Redesigning a nanobody against Avd

A phenylalanine sits on a helix of Avd, a bacterial diversity-generating retroelement protein, in a site that mixes hydrophobic and charged side chains. Here a nanobody directed at that site is varied, each mutant being built on the best design so far and compared with it. All structures and binding effects described are computed predictions, and none has been measured.

Target sequence: MAEDLKLVQKSYDLCQWMFAHTNKFPKSHRFSIAVRIEVLFLDFLEAVSLAEYRRNKLPLLQKADEQLFRLRLLVRLSHAMKFINTNSYEFAAQGLNELGRILGGLIKKQPAA

Starting nanobody: EVQVVESGGGLVQPGGSLRLSCAASGFSFSFGPGAVGWYRQAPGNQHERVAIISSSGIKHYPDSVKGRFTISRDNAKNTGYLQMNSLKSEDTAVYYCATVPRNRGGGIRIYWGQGTQVTVSS

The two are predicted to dock like this:
């Protein structure tokens, strides 16, 4: 589906951008907040990528939605703690919101189990 | 009581190679559902992720090591690896492994080793 392919591509692009930024976090917080963001994004990428190939996509898409929620929280915390500037925060927030919109549409199109 | 132990560090000349190992153990510990990452701290407070690999094999490297470092994992042995080639003096650091198994509730728990010293010097 065009939306599935769009979701995976946009997720990969945002992931690469995000990882470049988490690697710049101050040393005092790099080991906890940055690692958590990185792992959540890899988990998200895995879930959305596997959903492309599954007949029953809904559990993977719902898992991805949970990971996205957690990513939004940590990105907001990172901005509040000044680990990323306002321009970077806005870019990340807009990217995560776009992923969430696409993901939500895909979830609504899934048949009830 | 999960234990994470790095090994394979040492002194090497510029241009040389080292292979770091990250062995994880503990009662009922399983490596497979989680991620493995390698981090380094150079003198002068440079903390940097140099590699991370997901449970599905998705890898990421910063530009500073891309093409020289390769992360891998052996889930049967609960061991992660970092192959470091074409080493430079700038790679001198303590290298730390992080293992990030997933629990059933979706929480993230990070287990760190104590580090292994890598020194690149003539």

Numbering runs sequentially along each chain and follows no antibody scheme. Substitutions are always in the nanobody, whose binding loops are CDR1, CDR2 and CDR3.

Mutant 1. What does leucine in place of Ile108 do, when this CDR3 residue rests on target Leu40 and hydrogen-bonds through its backbone to target Arg36? Prediction: binding is about the same, and isoleucine stays. Leucine lacks the hydrogen bond but lies against target Arg36, Val39 and Leu40, apparently an even trade.

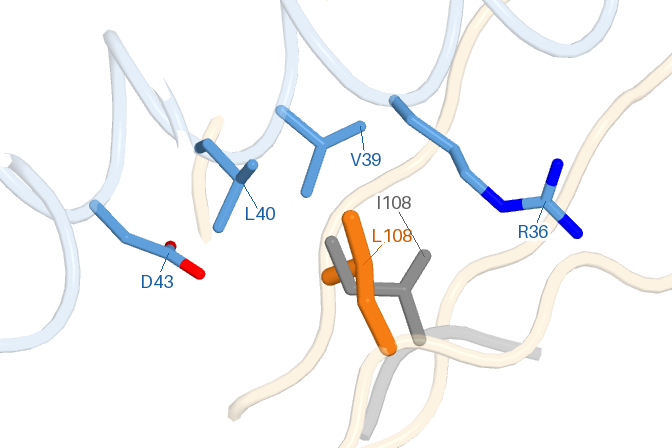
Leucine (orange) in place of Ile108 (gray), with target Arg36, Val39, Leu40 and Asp43 in blue. Each close-up shows one of several predicted models, with close polar atoms joined by dashes; the description keeps to bonds found in a majority of the models.

Mutant 2. How about valine in place of His60 in CDR2 and methionine in place of Val100 in CDR3, where the old residues touch target Phe19 and Val39, respectively? Prediction: affinity holds roughly level, and neither is kept. Valine still meets target Phe19, while methionine spans target Val35 and Val39. A lost backbone hydrogen bond from binder Gly106 to target Arg70 may offset the added reach.

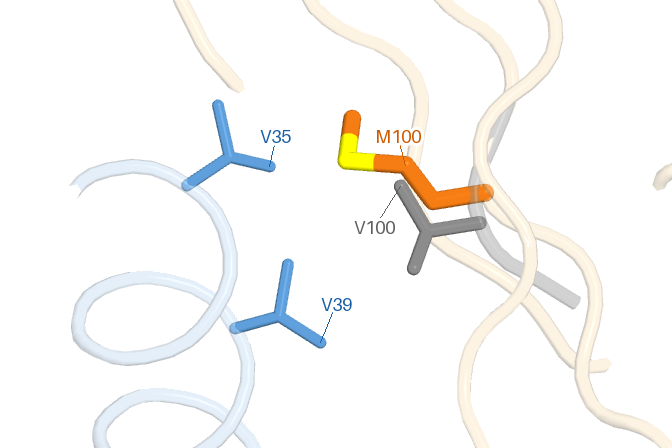
Methionine in place of Val100, with target Val35 and Val39.

Mutant 3. Binder Ser54 in CDR2 sits against target Leu42, and binder Gly105 in CDR3 grazes target Arg70. What follows from leucine in place of Ser54 and glutamate in place of Gly105? Prediction: the mutant comes out behind and is dropped. It has no reliable modelled placement, so contacts cannot explain the result, although either larger side chain could cause crowding.

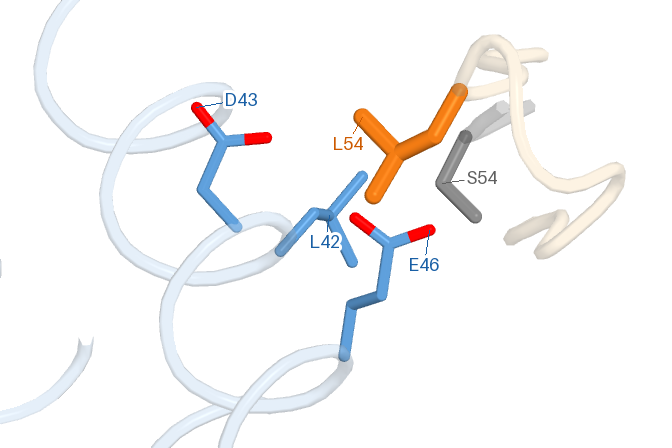
Leucine in place of Ser54, with target Leu42, Asp43 and Glu46.

Mutant 4. What happens with glutamine in place of Ile52, a CDR2 residue on target Leu42, plus methionine in place of Val100, which touches target Val39? Prediction: affinity falls sharply, and the pair is discarded. The bound arrangement is uncertain. Since mutant 2 tolerates the methionine, suspicion rests on putting polar glutamine against a leucine.

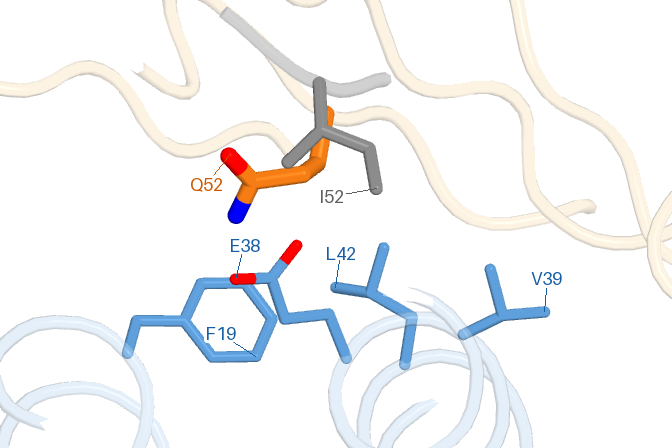
Glutamine in place of Ile52, with target Phe19, Glu38, Val39 and Leu42.

Mutant 5. Binder His60 contacts target Phe19. What does phenylalanine in place of His60 bring? Prediction: the mutant comes out ahead and becomes the best design so far. The new ring nestles among target Tyr12, Cys15, Gln16, Phe19, Leu42 and Leu45. Larger and less polar than histidine, it probably fills this mostly hydrophobic patch more completely.

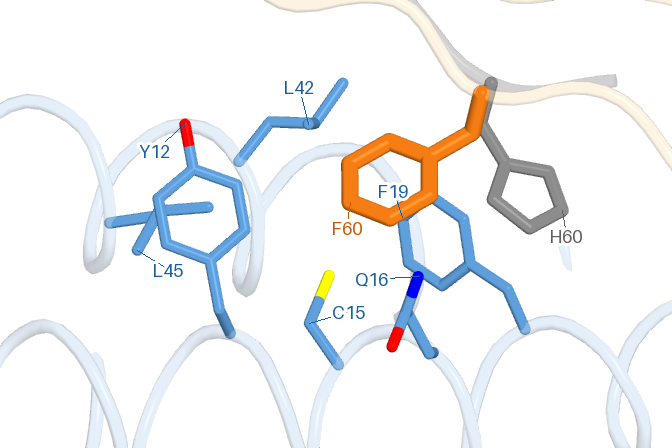
Phenylalanine in place of His60, with target Tyr12, Cys15, Gln16, Phe19, Leu42 and Leu45.

Mutant 6. Binder Ala35 in CDR1 skims target Val39 and Leu42, while binder Ile110 in CDR3 leans on target Val35. How do aspartate in place of Ala35 and tryptophan in place of Ile110 fare? Prediction: binding is far worse, and both are rejected. No dependable complex emerges. A charge beside hydrophobic residues or an oversized ring could each be responsible.

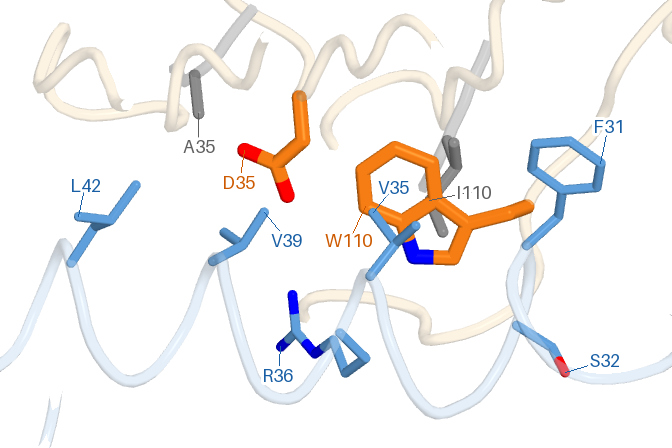
Tryptophan in place of Ile110 and aspartate in place of Ala35, with target Phe31, Val35, Val39 and Leu42.

Mutant 7. Binder Ser54 touches target Leu42 and hydrogen-bonds to target Glu46. In CDR3, Arg102 forms a salt bridge with target Asp43, near the like charge of target Lys63. What of aspartate in place of Ser54 with lysine in place of Arg102? Prediction: affinity drops steeply, and neither is retained. With no trustworthy structure, the cause is open: aspartate may repel target Glu46, or lysine may bridge less well.

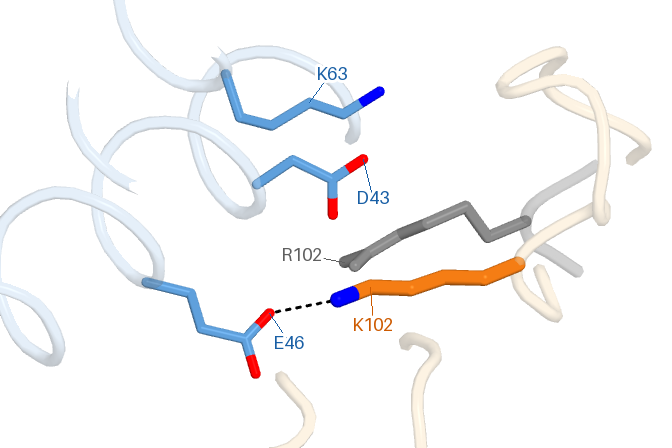
Lysine in place of Arg102, with target Asp43, Glu46 and Lys63.

Mutant 8. Does methionine in place of Ile110 matter, given that isoleucine's partner is target Val35? Prediction: the mutant comes out far behind, so isoleucine remains. Methionine reaches the same valine, but the nanobody shifts. Its framework Tyr39 loses contact with target Val35 and a hydrogen bond to target Glu38, and its Arg49 stops packing against that glutamate. Branched isoleucine may help seat the framework in a way flexible methionine cannot.

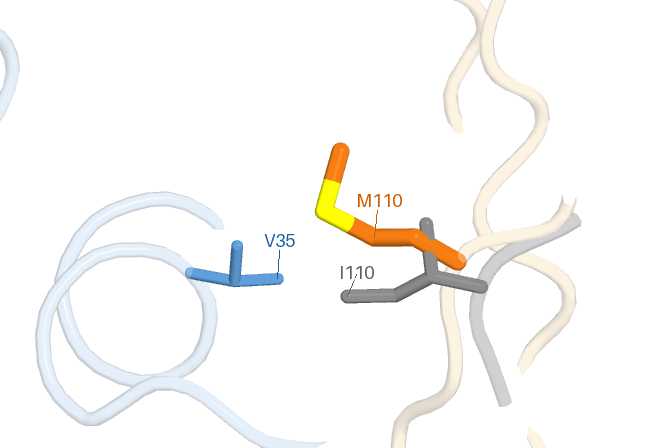
Methionine in place of Ile110, with target Val35 and the old binder overlaid on the new pose.

Mutant 9. Binder Ala35 only brushes target Val39 and Leu42, whereas binder Phe60 covers the patch around target Phe19. What comes of tyrosine in place of Ala35 and threonine in place of Phe60? Prediction: binding is worse, and the pair is set aside. Tyrosine meets target Val39, Leu42 and Asp43, hydrogen-bonding to the last. Threonine keeps only target Phe19, with which binder Ile52 loses contact. The missing ring plausibly outweighs the new bonds.

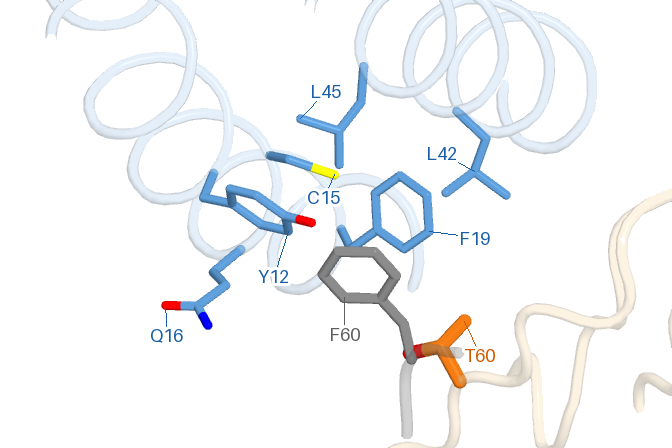
Threonine in place of Phe60, with target Tyr12, Cys15, Gln16, Phe19, Leu42 and Leu45.

Mutant 10. Binder Ser56 in CDR2 hydrogen-bonds to target Glu46 through both backbone and side chain. What is the effect of arginine in place of Ser56? Prediction: affinity rises, and arginine is carried forward. It keeps the backbone bond and stretches across target Glu46 to Leu50. Added packing and a positive charge near the glutamate seem to outweigh the lost side-chain bond and the nearby charge of target Arg54.

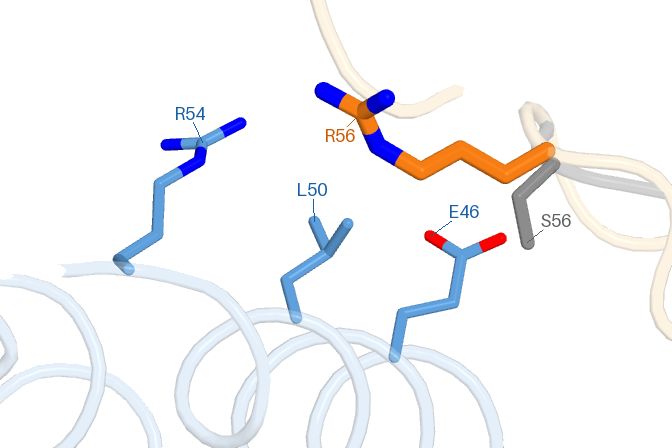
Arginine in place of Ser56, with target Glu46, Leu50 and Arg54.

Mutant 11. Binder Ala35 scarcely reaches target Val39, and binder Ser55 in CDR2 bonds to target Glu46 by backbone and side chain. What about valine in place of Ala35 and lysine in place of Ser55? Prediction: the mutant binds better, and both are adopted. Valine fits against target Val39 and Leu42, lysine retains only the backbone bond, and framework His47 gains contact with target Lys27. Snugger packing or favorable charge could contribute, but neither substitution is tested alone.

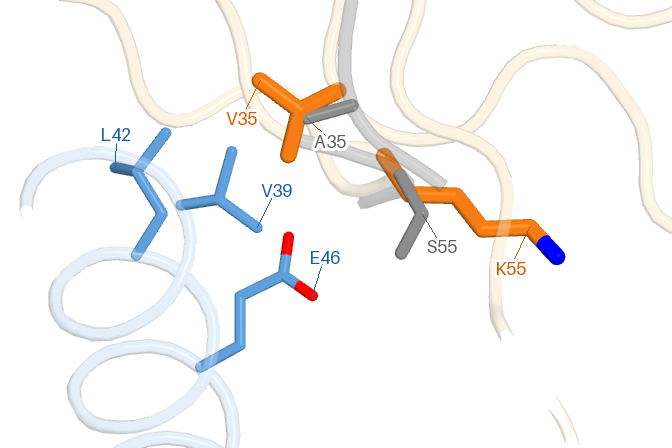
Lysine in place of Ser55 and valine in place of Ala35, with target Val39, Leu42 and Glu46.

Mutant 12. In CDR2, Arg56 lies along target Glu46 and Leu50, and Ile58 along target Leu45 and Glu46. How does the design respond to asparagine in place of Arg56 and threonine in place of Ile58? Prediction: it falls far behind, and the old residues stay. Asparagine hardly reaches target Glu46, and threonine merely grazes target Tyr12. Binder Ser54 and Lys55 also lose their hydrogen bonds to that glutamate, suggesting that this stretch of loop loosens as a unit.

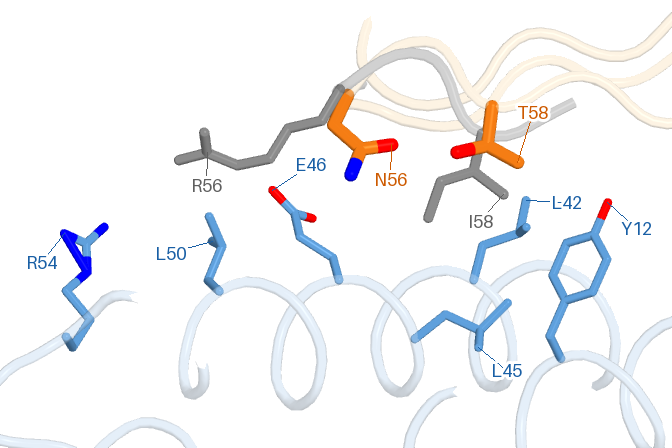
Asparagine in place of Arg56 and threonine in place of Ile58, with target Tyr12, Leu45, Glu46 and Leu50.

Mutant 13. Binder Phe60 fills the target's Phe19 patch, while binder Ile108 touches target Arg36, Val39 and Leu40. What do isoleucine in place of Phe60 and valine in place of Ile108 yield? Prediction: binding is much worse, and neither is taken up. Isoleucine contacts only target Phe19, and valine only target Arg36, with its backbone hydrogen bond intact. Both remain hydrophobic, so reduced size or altered shape is the likely problem.

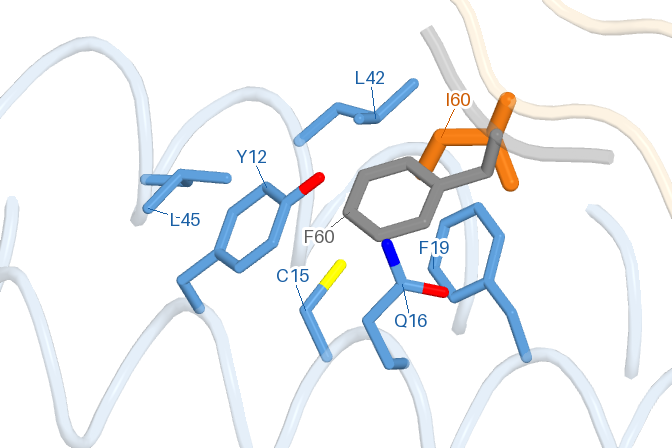
Isoleucine in place of Phe60, with target Tyr12, Cys15, Gln16, Phe19, Leu42 and Leu45.

Mutant 14. Binder Val36 in CDR1 has no consistent target partner, and binder Val100 rests on target Val39. What changes with isoleucine in place of each? Prediction: affinity rises, making this the best design so far. Binder Ile36 still lacks a steady partner, while Ile100 spans target Val35 and Val39. Binder Arg102 regains its salt bridge with target Asp43. However, binder Tyr39 lets go of target Val35 and Glu38, and binder Gly106 of target Arg70. The gains presumably dominate, though each substitution's share is unknown.

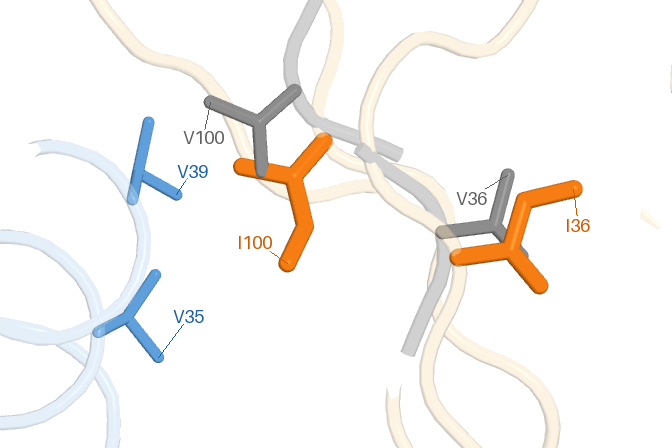
Isoleucine in place of both Val100 and Val36, with target Val35 and Val39.

Mutant 15. Binder Ile52 contacts target Phe19 and Leu42, and binder Ile58 contacts target Leu45 and Glu46. Where do phenylalanine in place of Ile52 and lysine in place of Ile58 lead? Prediction: the mutant comes out far behind and is abandoned. Its placement is too uncertain to give contacts. The ring may be too bulky, or lysine may suit the target leucine poorly.

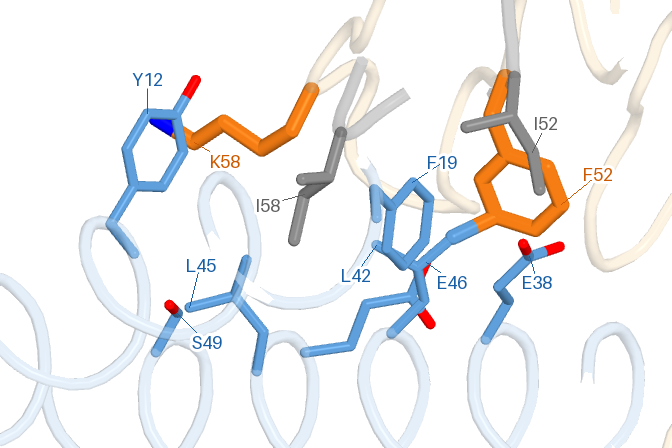
Phenylalanine in place of Ile52 and lysine in place of Ile58, with target Phe19, Leu42, Leu45 and Glu46.

Mutant 16. With binder Ile108 now against target Arg36 and Val39, how does leucine in place of Ile108 perform? Prediction: affinity is essentially unchanged, and isoleucine stays. Leucine touches the same residues, so, as in mutant 1, the position seems indifferent to where this side chain branches.

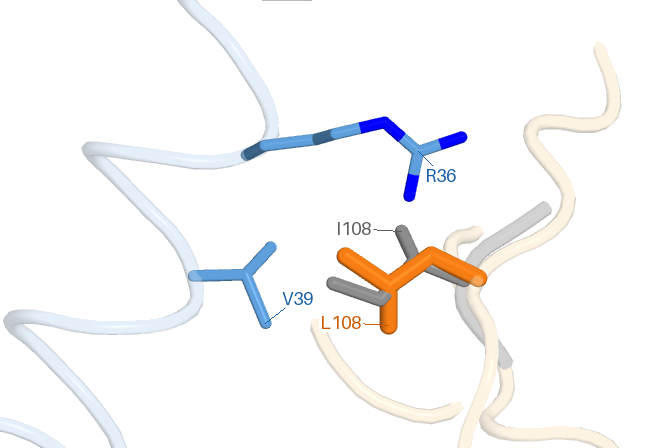
Leucine in place of Ile108, with target Arg36 and Val39.

Mutant 17. What results from leucine in place of Phe60, whose ring contacts target Tyr12, Cys15, Gln16, Phe19, Leu42 and Leu45? Prediction: affinity falls, and phenylalanine is kept. Leucine holds only target Cys15, Gln16 and Phe19, and binder Tyr39 parts from target Phe31. This lone substitution suggests that the patch favors the breadth of an aromatic ring.

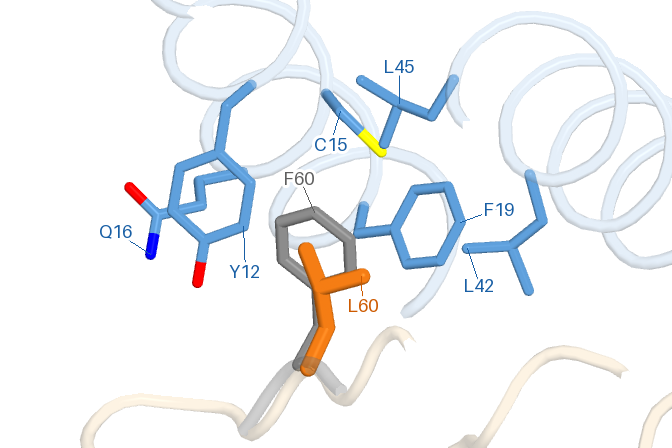
Leucine in place of Phe60, with target Tyr12, Cys15, Gln16, Phe19, Leu42 and Leu45.

The best design overall is mutant 14, which differs from the start by carrying Val35, Ile36, Lys55, Arg56, Phe60 and Ile100. It is predicted to bind far better than the starting nanobody, with a confidently modelled interface.

Final nanobody: EVQVVESGGGLVQPGGSLRLSCAASGFSFSFGPGVIGWYRQAPGNQHERVAIISKRGIKFYPDSVKGRFTISRDNAKNTGYLQMNSLKSEDTAVYYCATIPRNRGGGIRIYWGQGTQVTVSS

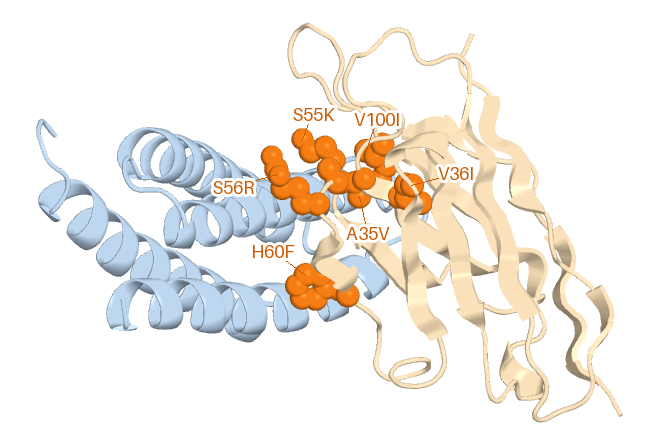
The final complex, with Avd pale blue, the nanobody pale orange and side chains that differ from the start as orange spheres.

Against Avd, the predictions favor closely fitted hydrophobic side chains bordered by polar contacts. The clearest preference is phenylalanine at binder position 60, covering the patch around target Phe19. Binder Val35, Ile52, Ile58, Ile100 and Ile110 lay branched side chains along the helical strip of target Val35, Val39, Leu42 and Leu45, while binder position 108 accepts isoleucine or leucine. Framework Tyr39, His47 and Trp112 gather around target Phe31.

At the target's acidic residues, the predictions favor hydrogen-bond donors and positive charge. Binder Ser54 and the backbones of Lys55 and Arg56 hold target Glu46, and binder Arg49 and Arg102 form salt bridges with target Glu38 and Asp43, respectively.

The predictions argue against trading binder Phe60 for a smaller side chain or Ile110 for methionine. On the weaker evidence of paired substitutions, they also discourage aspartate at binder position 35 or 54, extra bulk at 52 or 54, and polar replacements for the isoleucines at 52 and 58.